Reading a nanobody's interface with a cupin domain

The binder in this study, a nanobody, covers a surface of a cupin type-2 domain-containing protein from Burkholderiales. That surface consists of loops near either end of the target's chain, together with strands bearing positively charged arginines. Structures and outcomes here are computed predictions, not measurements.

Target sequence: MDAARKQGQSGAVYDIVSRVRLVEERNYRVTQITMQGDQRSPWHVHTEIEDLFYITAGVLRITQHNPPETREIHAGESFSIQAKRPHFIEVADKRTVSFLLIQGYGQCDFNVVEDPNQPMTNGDT

Starting nanobody: EVQLVESGGGLVQTGDSLRLSCAASGSVSSNNIMAWFRQAPGKQRELVARVLTKSRIQYADFAKVRFTISRDTAKQTVYLQMSSLRPEDTAVYYCAVDVDEDDYWGQGTQVTVSS

Co-folded model of the target and the binder:
């Protein structure tokens, strides 16, 4: 084993309990994700695909920008994020949330960006 | 197809400095999160430092003062500069990268700090 590992528990590059790729095809993928406590993703953007979240347990909080929006999504509910919108996700209630993330149709990417509420200090000089 | 190769580990004395390097192959860019983790014998793997963006760096509490993470995007390489090393810093140090929500890990480099 010389490259990739699926990781839960403070393992990965950002903290999640588990990430399991259930389907990976050229233009879409389905991932099962569990997060807990204070875990959250960084702010990021997808250039082509949409995210569809389907919550299976707990409550997920999704914060977007362009325009600003925050939603809490409960078990049995779904929510989608359009391509090119910066966003992050977090556990809403400090407990555990599990969900399916369906991403597509198109090239899946993950581009970390600066917090859009934190203006560039060296910006456009 | 991303591979990570750590280097720069070794045996040093308390108070020494050491720089770890991690070379990434494949499609890695400045938009990908890179990090250093460590695992001492009998302990869980723990974060040392993370570069999320060019301006966002996270350090574990134990690393904030003594360690510096940096990235050379042209070489697809991340560094960990460790100073004032202590015996409790003895561990295998792992490089990691997130590429499109897949985590890739290196094989690790051993750092041993003698008292």
């Amino acid at each position: 084993m010389d490259a990739a590992r699926k990781q839960g528990q403070s393992g990965a590059v950002y903290d999640i309990v588990s990430r399991v790729r259930l389907v990976e095809e050229r233009n879409y993928r389905v991932t099962q994700i569990t997060m807990q406590g204070d875990q959250r993703s960084p702010w990021h953007v997808h250039t082509e695909i949409e995210d569809l979240f389907y919550i299976t347990a707990g409550v997920l909080r999704i914060t977007q920008h362009n325009p600003p929006e925050t939603r809490e999504i409960h078990a049995g509910e779904s929510f989608s994020i359009q391509a090119k919108r910066p966003h992050f996700i977090e556990v809403a209630d400090k407990r555990t949330v599990s969900f399916l993330l369906i991403q597509g149709y198109g090239q899946c990417d993950f581009n970390v960006v600066e917090d859009p509420n934190q203006p560039m200090t060296n910006g456009d000089t | 197809e991303v591979q990570l190769v750590e280097s720069g580990g070794g045996l040093v004395q308390t108070g020494d400095s050491l720089r770890l390097s991690c070379a990434a192959s494949g499609s890695v860019s400045s938009n990908n999160i890179m990090a250093w983790f460590r695992q001492a014998p009998g302990k869980q793997r723990e974060l040392v430092a993370r570069v999320l963006t060019k301006s966002r760096i996270q350090y574990a509490d134990f690393a904030k003062v003594r360690f510096t993470i940096s990235r050379d995007t042209a070489k697809q390489t991340v560094y960990l500069q460790m100073s004032s090393l202590r015996p409790e810093d003895t561990a295998v140090y792992y490089c990691a990268v997130d590429v499109d929500e897949d985590d890739y890990w290196g094989q690790g480099t051993q750092v041993t700090v003698s008292s």

Numbering runs sequentially along each chain, without an antibody scheme. Target residues are labelled as such, and all others belong to the binder. Each round modifies the best design so far and is compared with it.

Round 1 makes p.Ile33Ala in CDR1, where isoleucine packs against target Val13 and Val112. Our model suggests that this enhances recognition of the target, and it is carried forward. Alanine keeps the contact with target Val13, while Ala35, Phe37 and Arg50 gain contacts along target Ser10 to Ala12. A smaller side chain probably lets this loop settle closer.

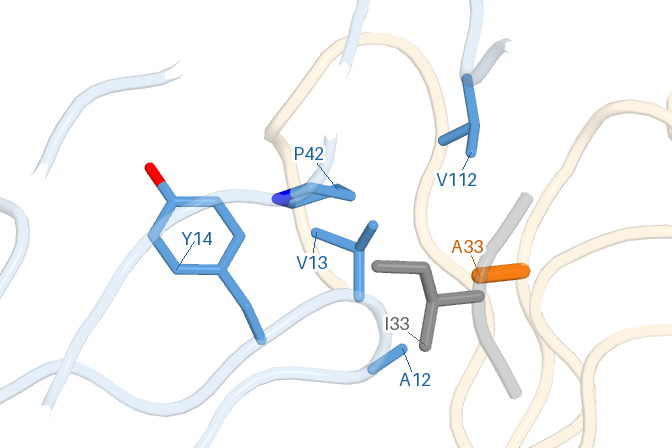
The p.Ile33Ala site with target Val13 and Val112, showing the old side chain in gray, the new in orange and target residues in blue. The close-ups each come from a single predicted structure, whose polar contacts are dashed; the description keeps to bonds found in a majority of the models.

Round 2 tries p.Arg50Phe + p.Asp98Leu + p.Asp100Gly + p.Glu101Ala. Arg50, in CDR2, lies along target Gly11 to Tyr14 and forms a salt bridge with target Asp15. In CDR3, Asp98 touches target Val13, Asp100 hydrogen-bonds to target Arg29 and Phe110, and Glu101 pairs with target Arg29. Binding-wise, the variant is predicted to be severely impaired. No reliable complex emerges. Losing salt bridges from both loops is a plausible cause.

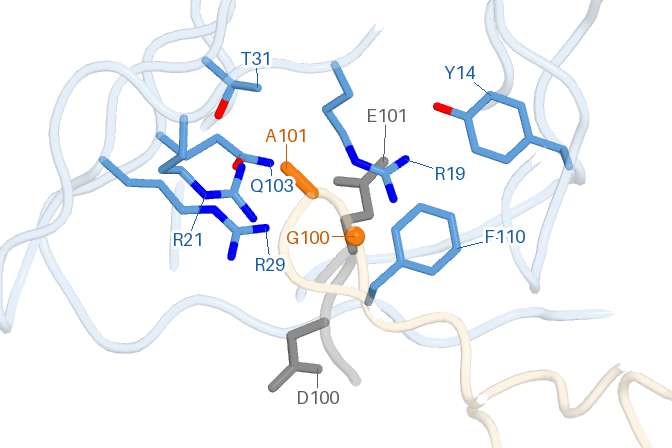
The p.Glu101Ala and p.Asp100Gly sites near target Arg19, Arg29 and Phe110, with the variant laid onto the earlier pose.

Round 3 makes p.Arg56Gly + p.Asp103Met. Arg56 pairs with target Glu114, while Asp103 pairs with target Arg19 and hydrogen-bonds to the backbone of target Ala12. Swapping these in is expected to leave a much weaker binder. The model cannot place it confidently. Neither replacement can reproduce those polar interactions, though their separate costs are unknown.

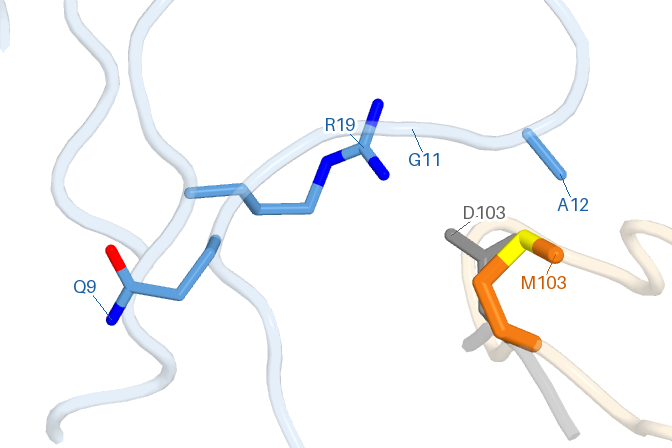
The p.Asp103Met site with target Gly11, Ala12 and Arg19.

Round 4 tests p.Thr53Leu + p.Asp100Phe. Thr53 rests on target Val112, and Asp100 sits against target Cys108 and Asp109, hydrogen-bonding to target Arg29 and Phe110. With this pair, predicted binding comes out far weaker than for the best design so far. The binding position becomes uncertain. Both sites may suit compact polar side chains better than large hydrophobic ones.

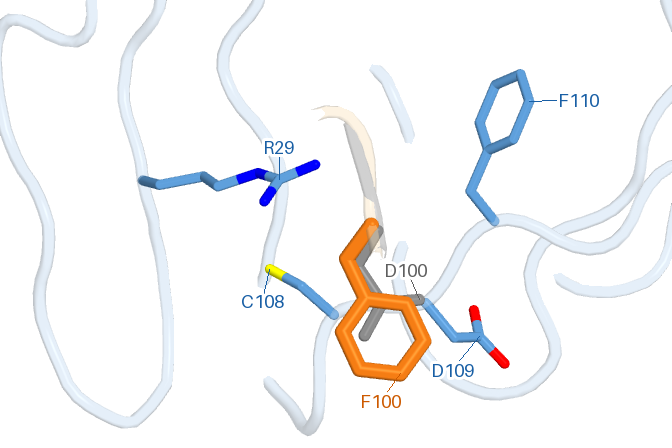
The p.Asp100Phe site with target Arg29 and Cys108 to Phe110.

Round 5 combines p.Arg50Glu + p.Asp98Glu + p.Asp100Ser + p.Asp103Phe. The original residues contact, among others, target Asp15, Val13, Arg29 and Arg19, respectively. In the model, this variant looks like a far worse binder. There is no dependable pose to inspect, but putting an acid where Arg50 faces target Asp15 could turn attraction into repulsion.

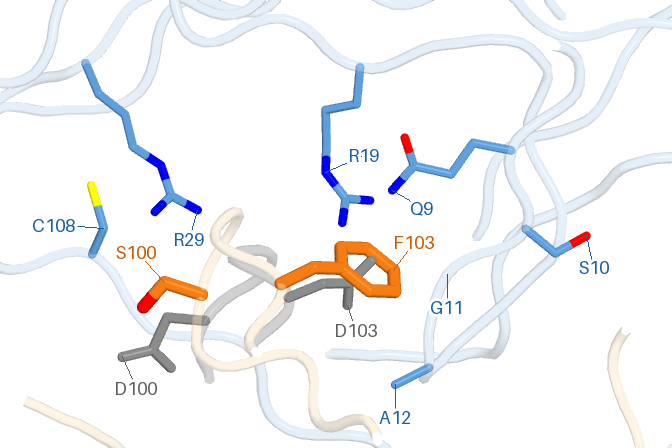
The p.Asp103Phe and p.Asp100Ser sites near target Ala12, Arg19 and Arg29, with the variant laid onto the earlier pose.

Round 6 makes p.Arg50His + p.Asp102Thr. Arg50 pairs with target Asp15, and Asp102 pairs with target Arg21 while lying near the like-charged target Glu24. Should these be adopted, the target is predicted to be held more weakly. In a shifted pose, His50 hydrogen-bonds to the backbone of target Val13 but only packs against target Asp15, and Thr102 grazes the target's arginines. The lost salt bridges probably outweigh any relief from repulsion.

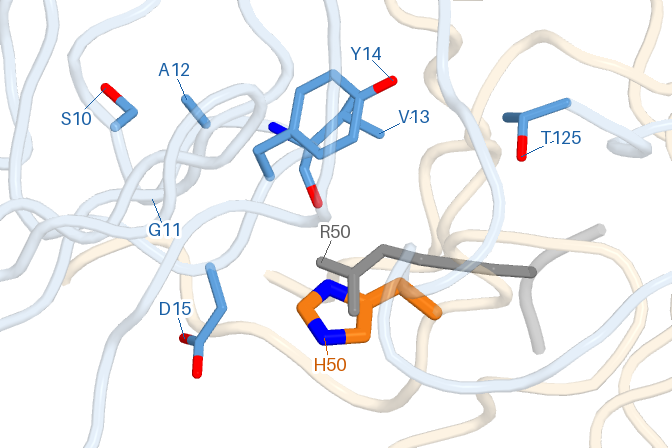
The p.Arg50His site with target Ser10 to Asp15.

Round 7 introduces p.Asn31His + p.Lys54Arg + p.Gln58Glu + p.Asp100Asn. Of the old residues, only Asp100 has steady contacts, with target Arg29 and Cys108 to Phe110. Our model suggests that the combination enhances recognition, and all four substitutions are carried forward. The pose shifts. His31 packs on target Asn111 and hydrogen-bonds to the backbone of target Val112, Arg54 makes a backbone hydrogen bond with target Glu114, and Glu58 has no lasting contact. Asn100 hydrogen-bonds to target Arg29 and the backbone of target Cys108 and Asp109. A neutral amide may suit this spot beside an acid, but no single substitution can be credited.

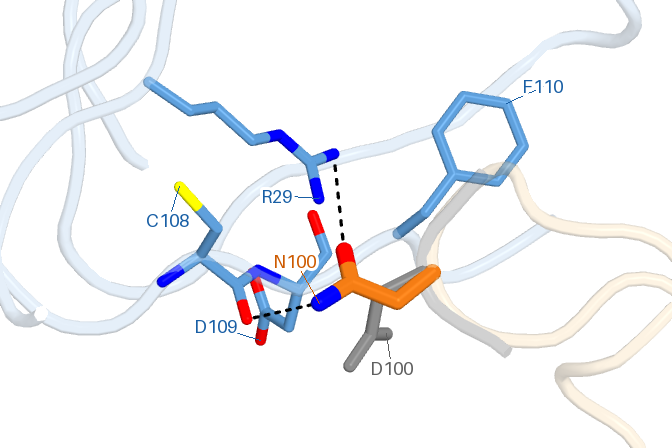
The p.Asp100Asn site with target Arg29 and Cys108 to Phe110.

Round 8 tests p.Leu52Ile in CDR2, where leucine packs against target Tyr14. Binding-wise, the variant is predicted to be essentially unchanged, and it is not carried forward. Isoleucine keeps that contact and adds target Pro42, while Asp103 loses its salt bridge with target Arg19. Gains and losses may cancel.

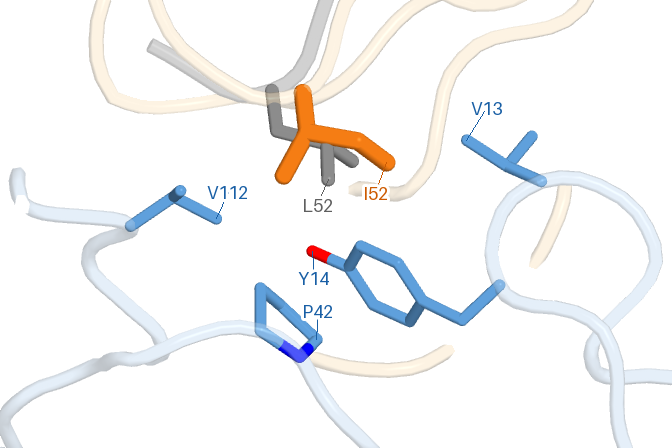
The p.Leu52Ile site with target Tyr14, Pro42 and Val112.

Round 9 makes p.Arg54Phe + p.Val97Thr. Arg54 has its backbone hydrogen bond with target Glu114, and Val97 just brushes target Val13. Swapping these in is expected to leave a much weaker binder. The pose moves, Phe54 lies against target Val112 to Glu114 without that bond, and Thr97 skims target Ala12. His31 also leaves target Asn111. The added packing may be poor compensation for the polar contact.

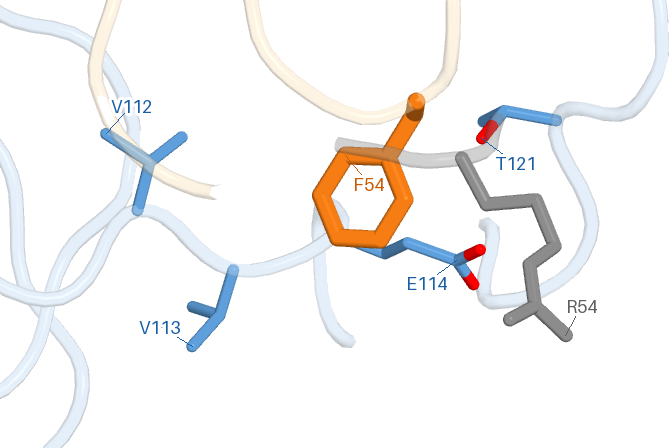
The p.Arg54Phe site with target Val112 to Glu114.

Round 10 tries p.Leu52Tyr + p.Thr53Asn. Leu52 touches target Tyr14, while Thr53 lies along target Val112 to Glu114 and hydrogen-bonds to the last of these. With this pair, computed binding comes out far weaker. The binder shifts, with Tyr52 reaching target Val13 and Val112 and Asn53 hardly meeting the target. Either the larger ring or the loss of threonine could pull CDR2 away from target Glu114.

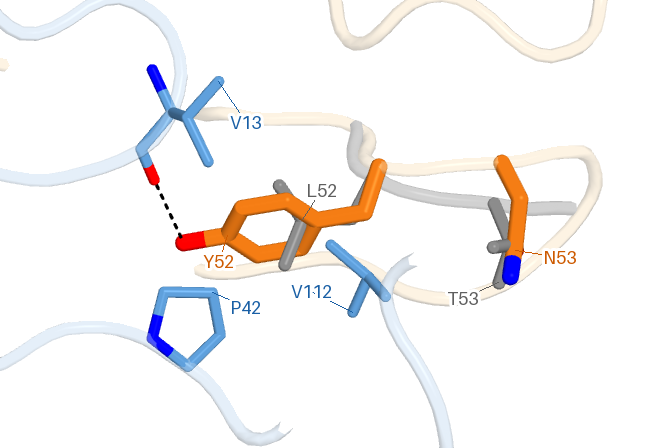
The p.Thr53Asn and p.Leu52Tyr sites near target Val13, Pro42 and Val112, with the old binder laid onto the new pose.

Round 11 combines p.Leu52Ile + p.Arg56Thr. Leu52 packs on target Tyr14, and Arg56 now forms a salt bridge with target Asp115. In the model, this variant looks like a far better binder, and both substitutions are carried forward. In a new pose, Ile52 packs on target Pro42 and Val112, while Thr56 has no steady contact. Ala33, Ala35 and Phe37 regain contacts with target Val13, Ala12 and Ser10. Since p.Leu52Ile alone makes little difference, p.Arg56Thr matters, at least in its company. Releasing the peripheral salt bridge may let the center of the interface seat better.

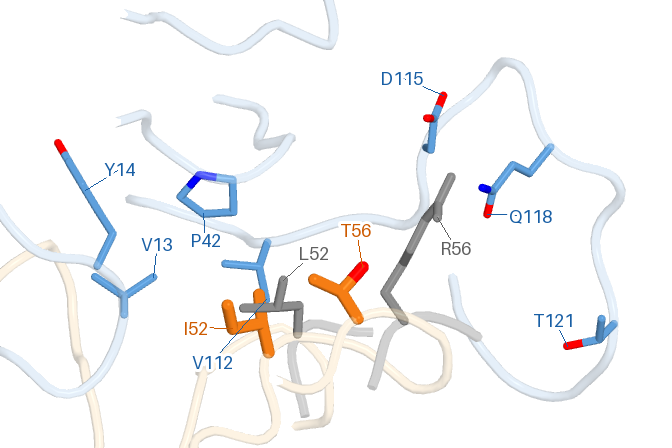
The p.Leu52Ile and p.Arg56Thr sites with target Pro42, Val112 and Asp115.

Round 12 tests p.His31Leu in CDR1. Histidine packs on target Asn111 and hydrogen-bonds to the backbone of target Val112. Should this be adopted, the target is predicted to be held much more weakly. Leu31 makes no lasting contact, and as the pose shifts, Asn32 takes up bonds to the target backbone and Ile52 leaves target Pro42. Leucine's side chain cannot hydrogen-bond, which likely unsettles this edge of the interface.

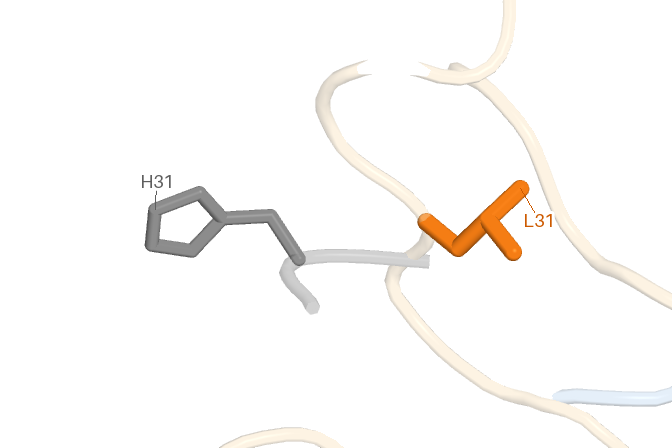
The p.His31Leu site, with the old binder laid onto the new pose and no target residue close enough to draw.

Round 13 makes p.Ser30Trp + p.Arg50Met + p.Ser55His + p.Asp103Ser. Ser30 grazes target Val112, Arg50 spans target Gly11 to Asp15, Ser55 hydrogen-bonds to target Glu114, and Asp103 bonds to the backbone of target Ala12. Our model suggests that this greatly hinders recognition. Trp30 adds little and His55 keeps the bonds to target Glu114, but Met50 retains only target Val13 and Ser103 scarcely makes contact. A looser grip on the target's N-terminal loop is the likely problem.

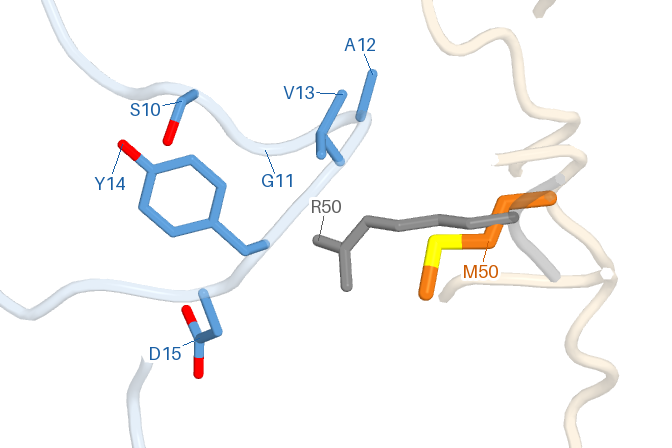
The p.Arg50Met site with target Ser10 to Asp15.

Round 14 tries p.Ala33Phe + p.Asp98Glu, both at residues that pack on target Val13. Binding-wise, the variant is predicted to be severely impaired. Glu98 keeps its contact, and Phe33 adds target Tyr14, Pro42 and Val112. However, Ala35, Phe37 and Arg50 lose contacts along target Ser10 to Ala12. The ring may prop the surfaces apart, although the longer acid could contribute.

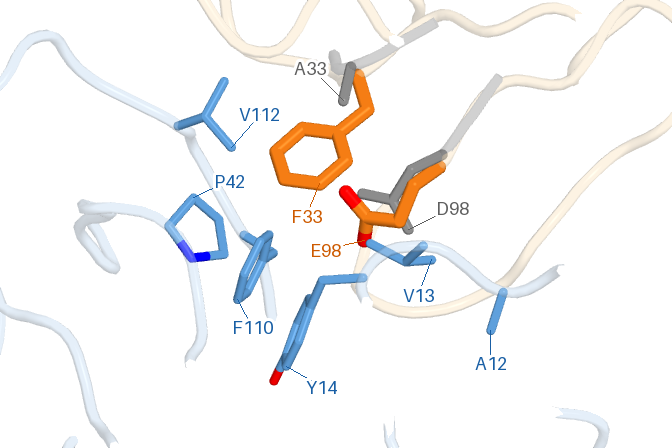
The p.Ala33Phe and p.Asp98Glu sites with target Val13, Tyr14, Pro42 and Val112.

Round 15 makes p.Ala33Leu + p.Arg54Ile. Ala33 touches target Val13, and Arg54 bonds through its backbone to target Glu114. Swapping these in is expected to leave a weaker binder. Leu33 still meets target Val13, but the pose shifts, Ile54 only brushes target Glu114, and Ala35 and Phe37 let go of target Ser10 to Ala12. Both bulk at position 33 and the lost hydrogen bond may count.

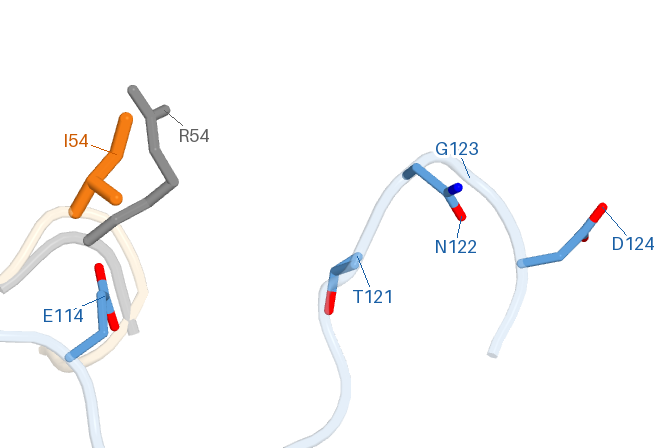
The p.Arg54Ile site with target Glu114 and Thr121 to Asp124.

Round 16 combines p.Arg50Tyr + p.Thr53Arg + p.Arg54His + p.Val97Tyr. Arg50 pairs with target Asp15, Thr53 and Arg54 hydrogen-bond to target Glu114, and Val97 skims target Ala12. With these, predicted binding comes out far weaker. The model finds no convincing arrangement. Crowding and the missing charge at position 50 are both plausible causes.

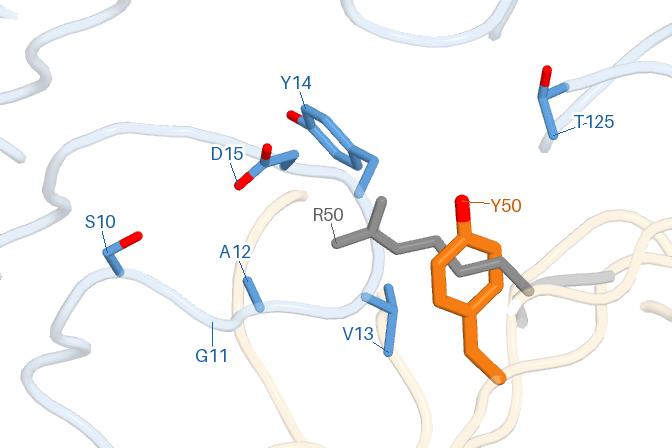
The p.Arg50Tyr site with target Ser10 to Asp15.

Round 17 tests p.Ala96Phe at the base of CDR3, where alanine lies just within reach of target Ala12. In the model, this variant looks like a far worse binder. Phe96 packs on target Ala12, but Ala35 loses that contact, Phe37 leaves target Ser10, and Arg50 loses its bond to target Gly11. The ring appears to occupy space that the target loop needs.

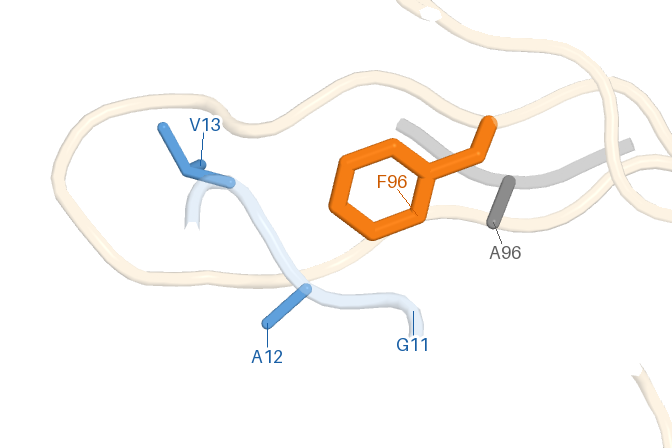
The p.Ala96Phe site with target Gly11 to Val13.

Round 18 makes p.Ala33Ile + p.Ala35Val. These alanines pack on target Val13 and Ala12, respectively. Should the pair be adopted, the target is predicted to be held more weakly. In a shifted pose, both new residues touch target Val13, and Ile33 also reaches target Tyr14, Pro42 and Val112. Phe37 and Arg50 lose contacts with target Ser10 and Gly11, again suggesting that extra bulk displaces the loop.

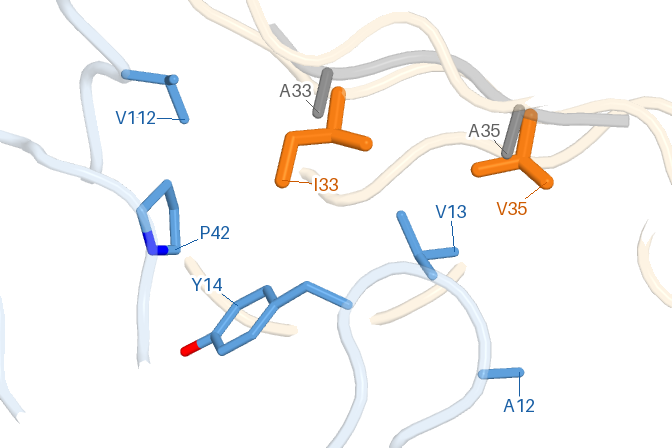
The p.Ala33Ile and p.Ala35Val sites with target Ala12, Val13, Tyr14, Pro42 and Val112.

Round 19 tries p.Ile52Val + p.Ala96Glu. Ile52 packs on target Pro42 and Val112, and Ala96 grazes target Ala12. Our model suggests that this greatly hinders recognition. No trustworthy pose results. Glutamate may force size and charge into a tight space, while valine may fall short of isoleucine's contacts.

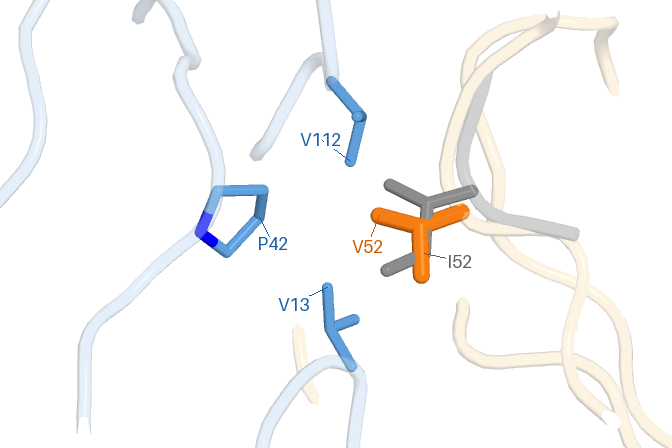
The p.Ile52Val site with target Val13, Pro42 and Val112.

The best design overall comes from round 11 and carries p.Asn31His + p.Ile33Ala + p.Leu52Ile + p.Lys54Arg + p.Arg56Thr + p.Gln58Glu + p.Asp100Asn. Its interface is confidently modelled, and it is predicted to bind far better than the starting nanobody.

Final sequence: EVQLVESGGGLVQTGDSLRLSCAASGSVSSHNAMAWFRQAPGKQRELVARVITRSTIEYADFAKVRFTISRDTAKQTVYLQMSSLRPEDTAVYYCAVDVNEDDYWGQGTQVTVSS

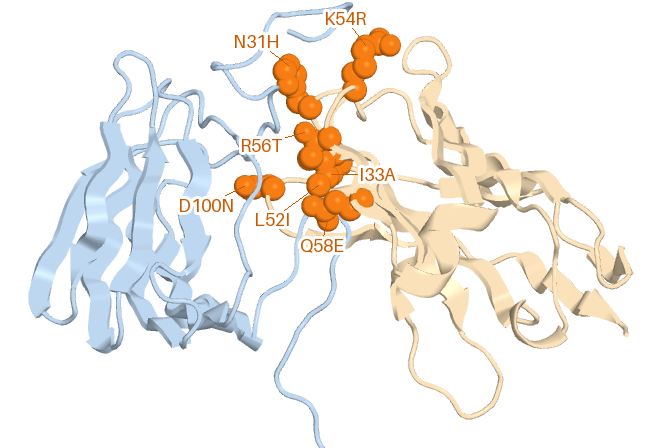
The whole final complex, with the target in pale blue, the binder in pale orange and side chains that differ from the start as orange spheres.

Against this target, the predictions first favor room for the loop from target Ser10 to Asp15. Alanines at binder positions 33, 35 and 96 appear to provide it, with Phe37 packing alongside, Asp103 bonding to the loop's backbone and Arg50 pairing with target Asp15. Every variant lacking Arg50 fares worse, although each carries other substitutions too.

Along the target's C-terminal loop, the predictions favor hydrogen bonding from His31 to target Val112 and from Thr53, Arg54 and Ser55 to target Glu114. Hydrophobic Ile52 fits against target Pro42 and Val112 when accompanied by Thr56. In CDR3, compact, neutral Asn100 sits between target Arg29 and Cys108, while acidic Glu101 and Asp102 complement target Arg19, Arg21 and Arg29.

The predictions argue against enlarging the small residues under the target's N-terminal loop, removing the central charge pairs, or trading hydrogen-bonding residues for hydrophobic bulk. They favor a close fit across the whole surface, even when that costs a peripheral salt bridge.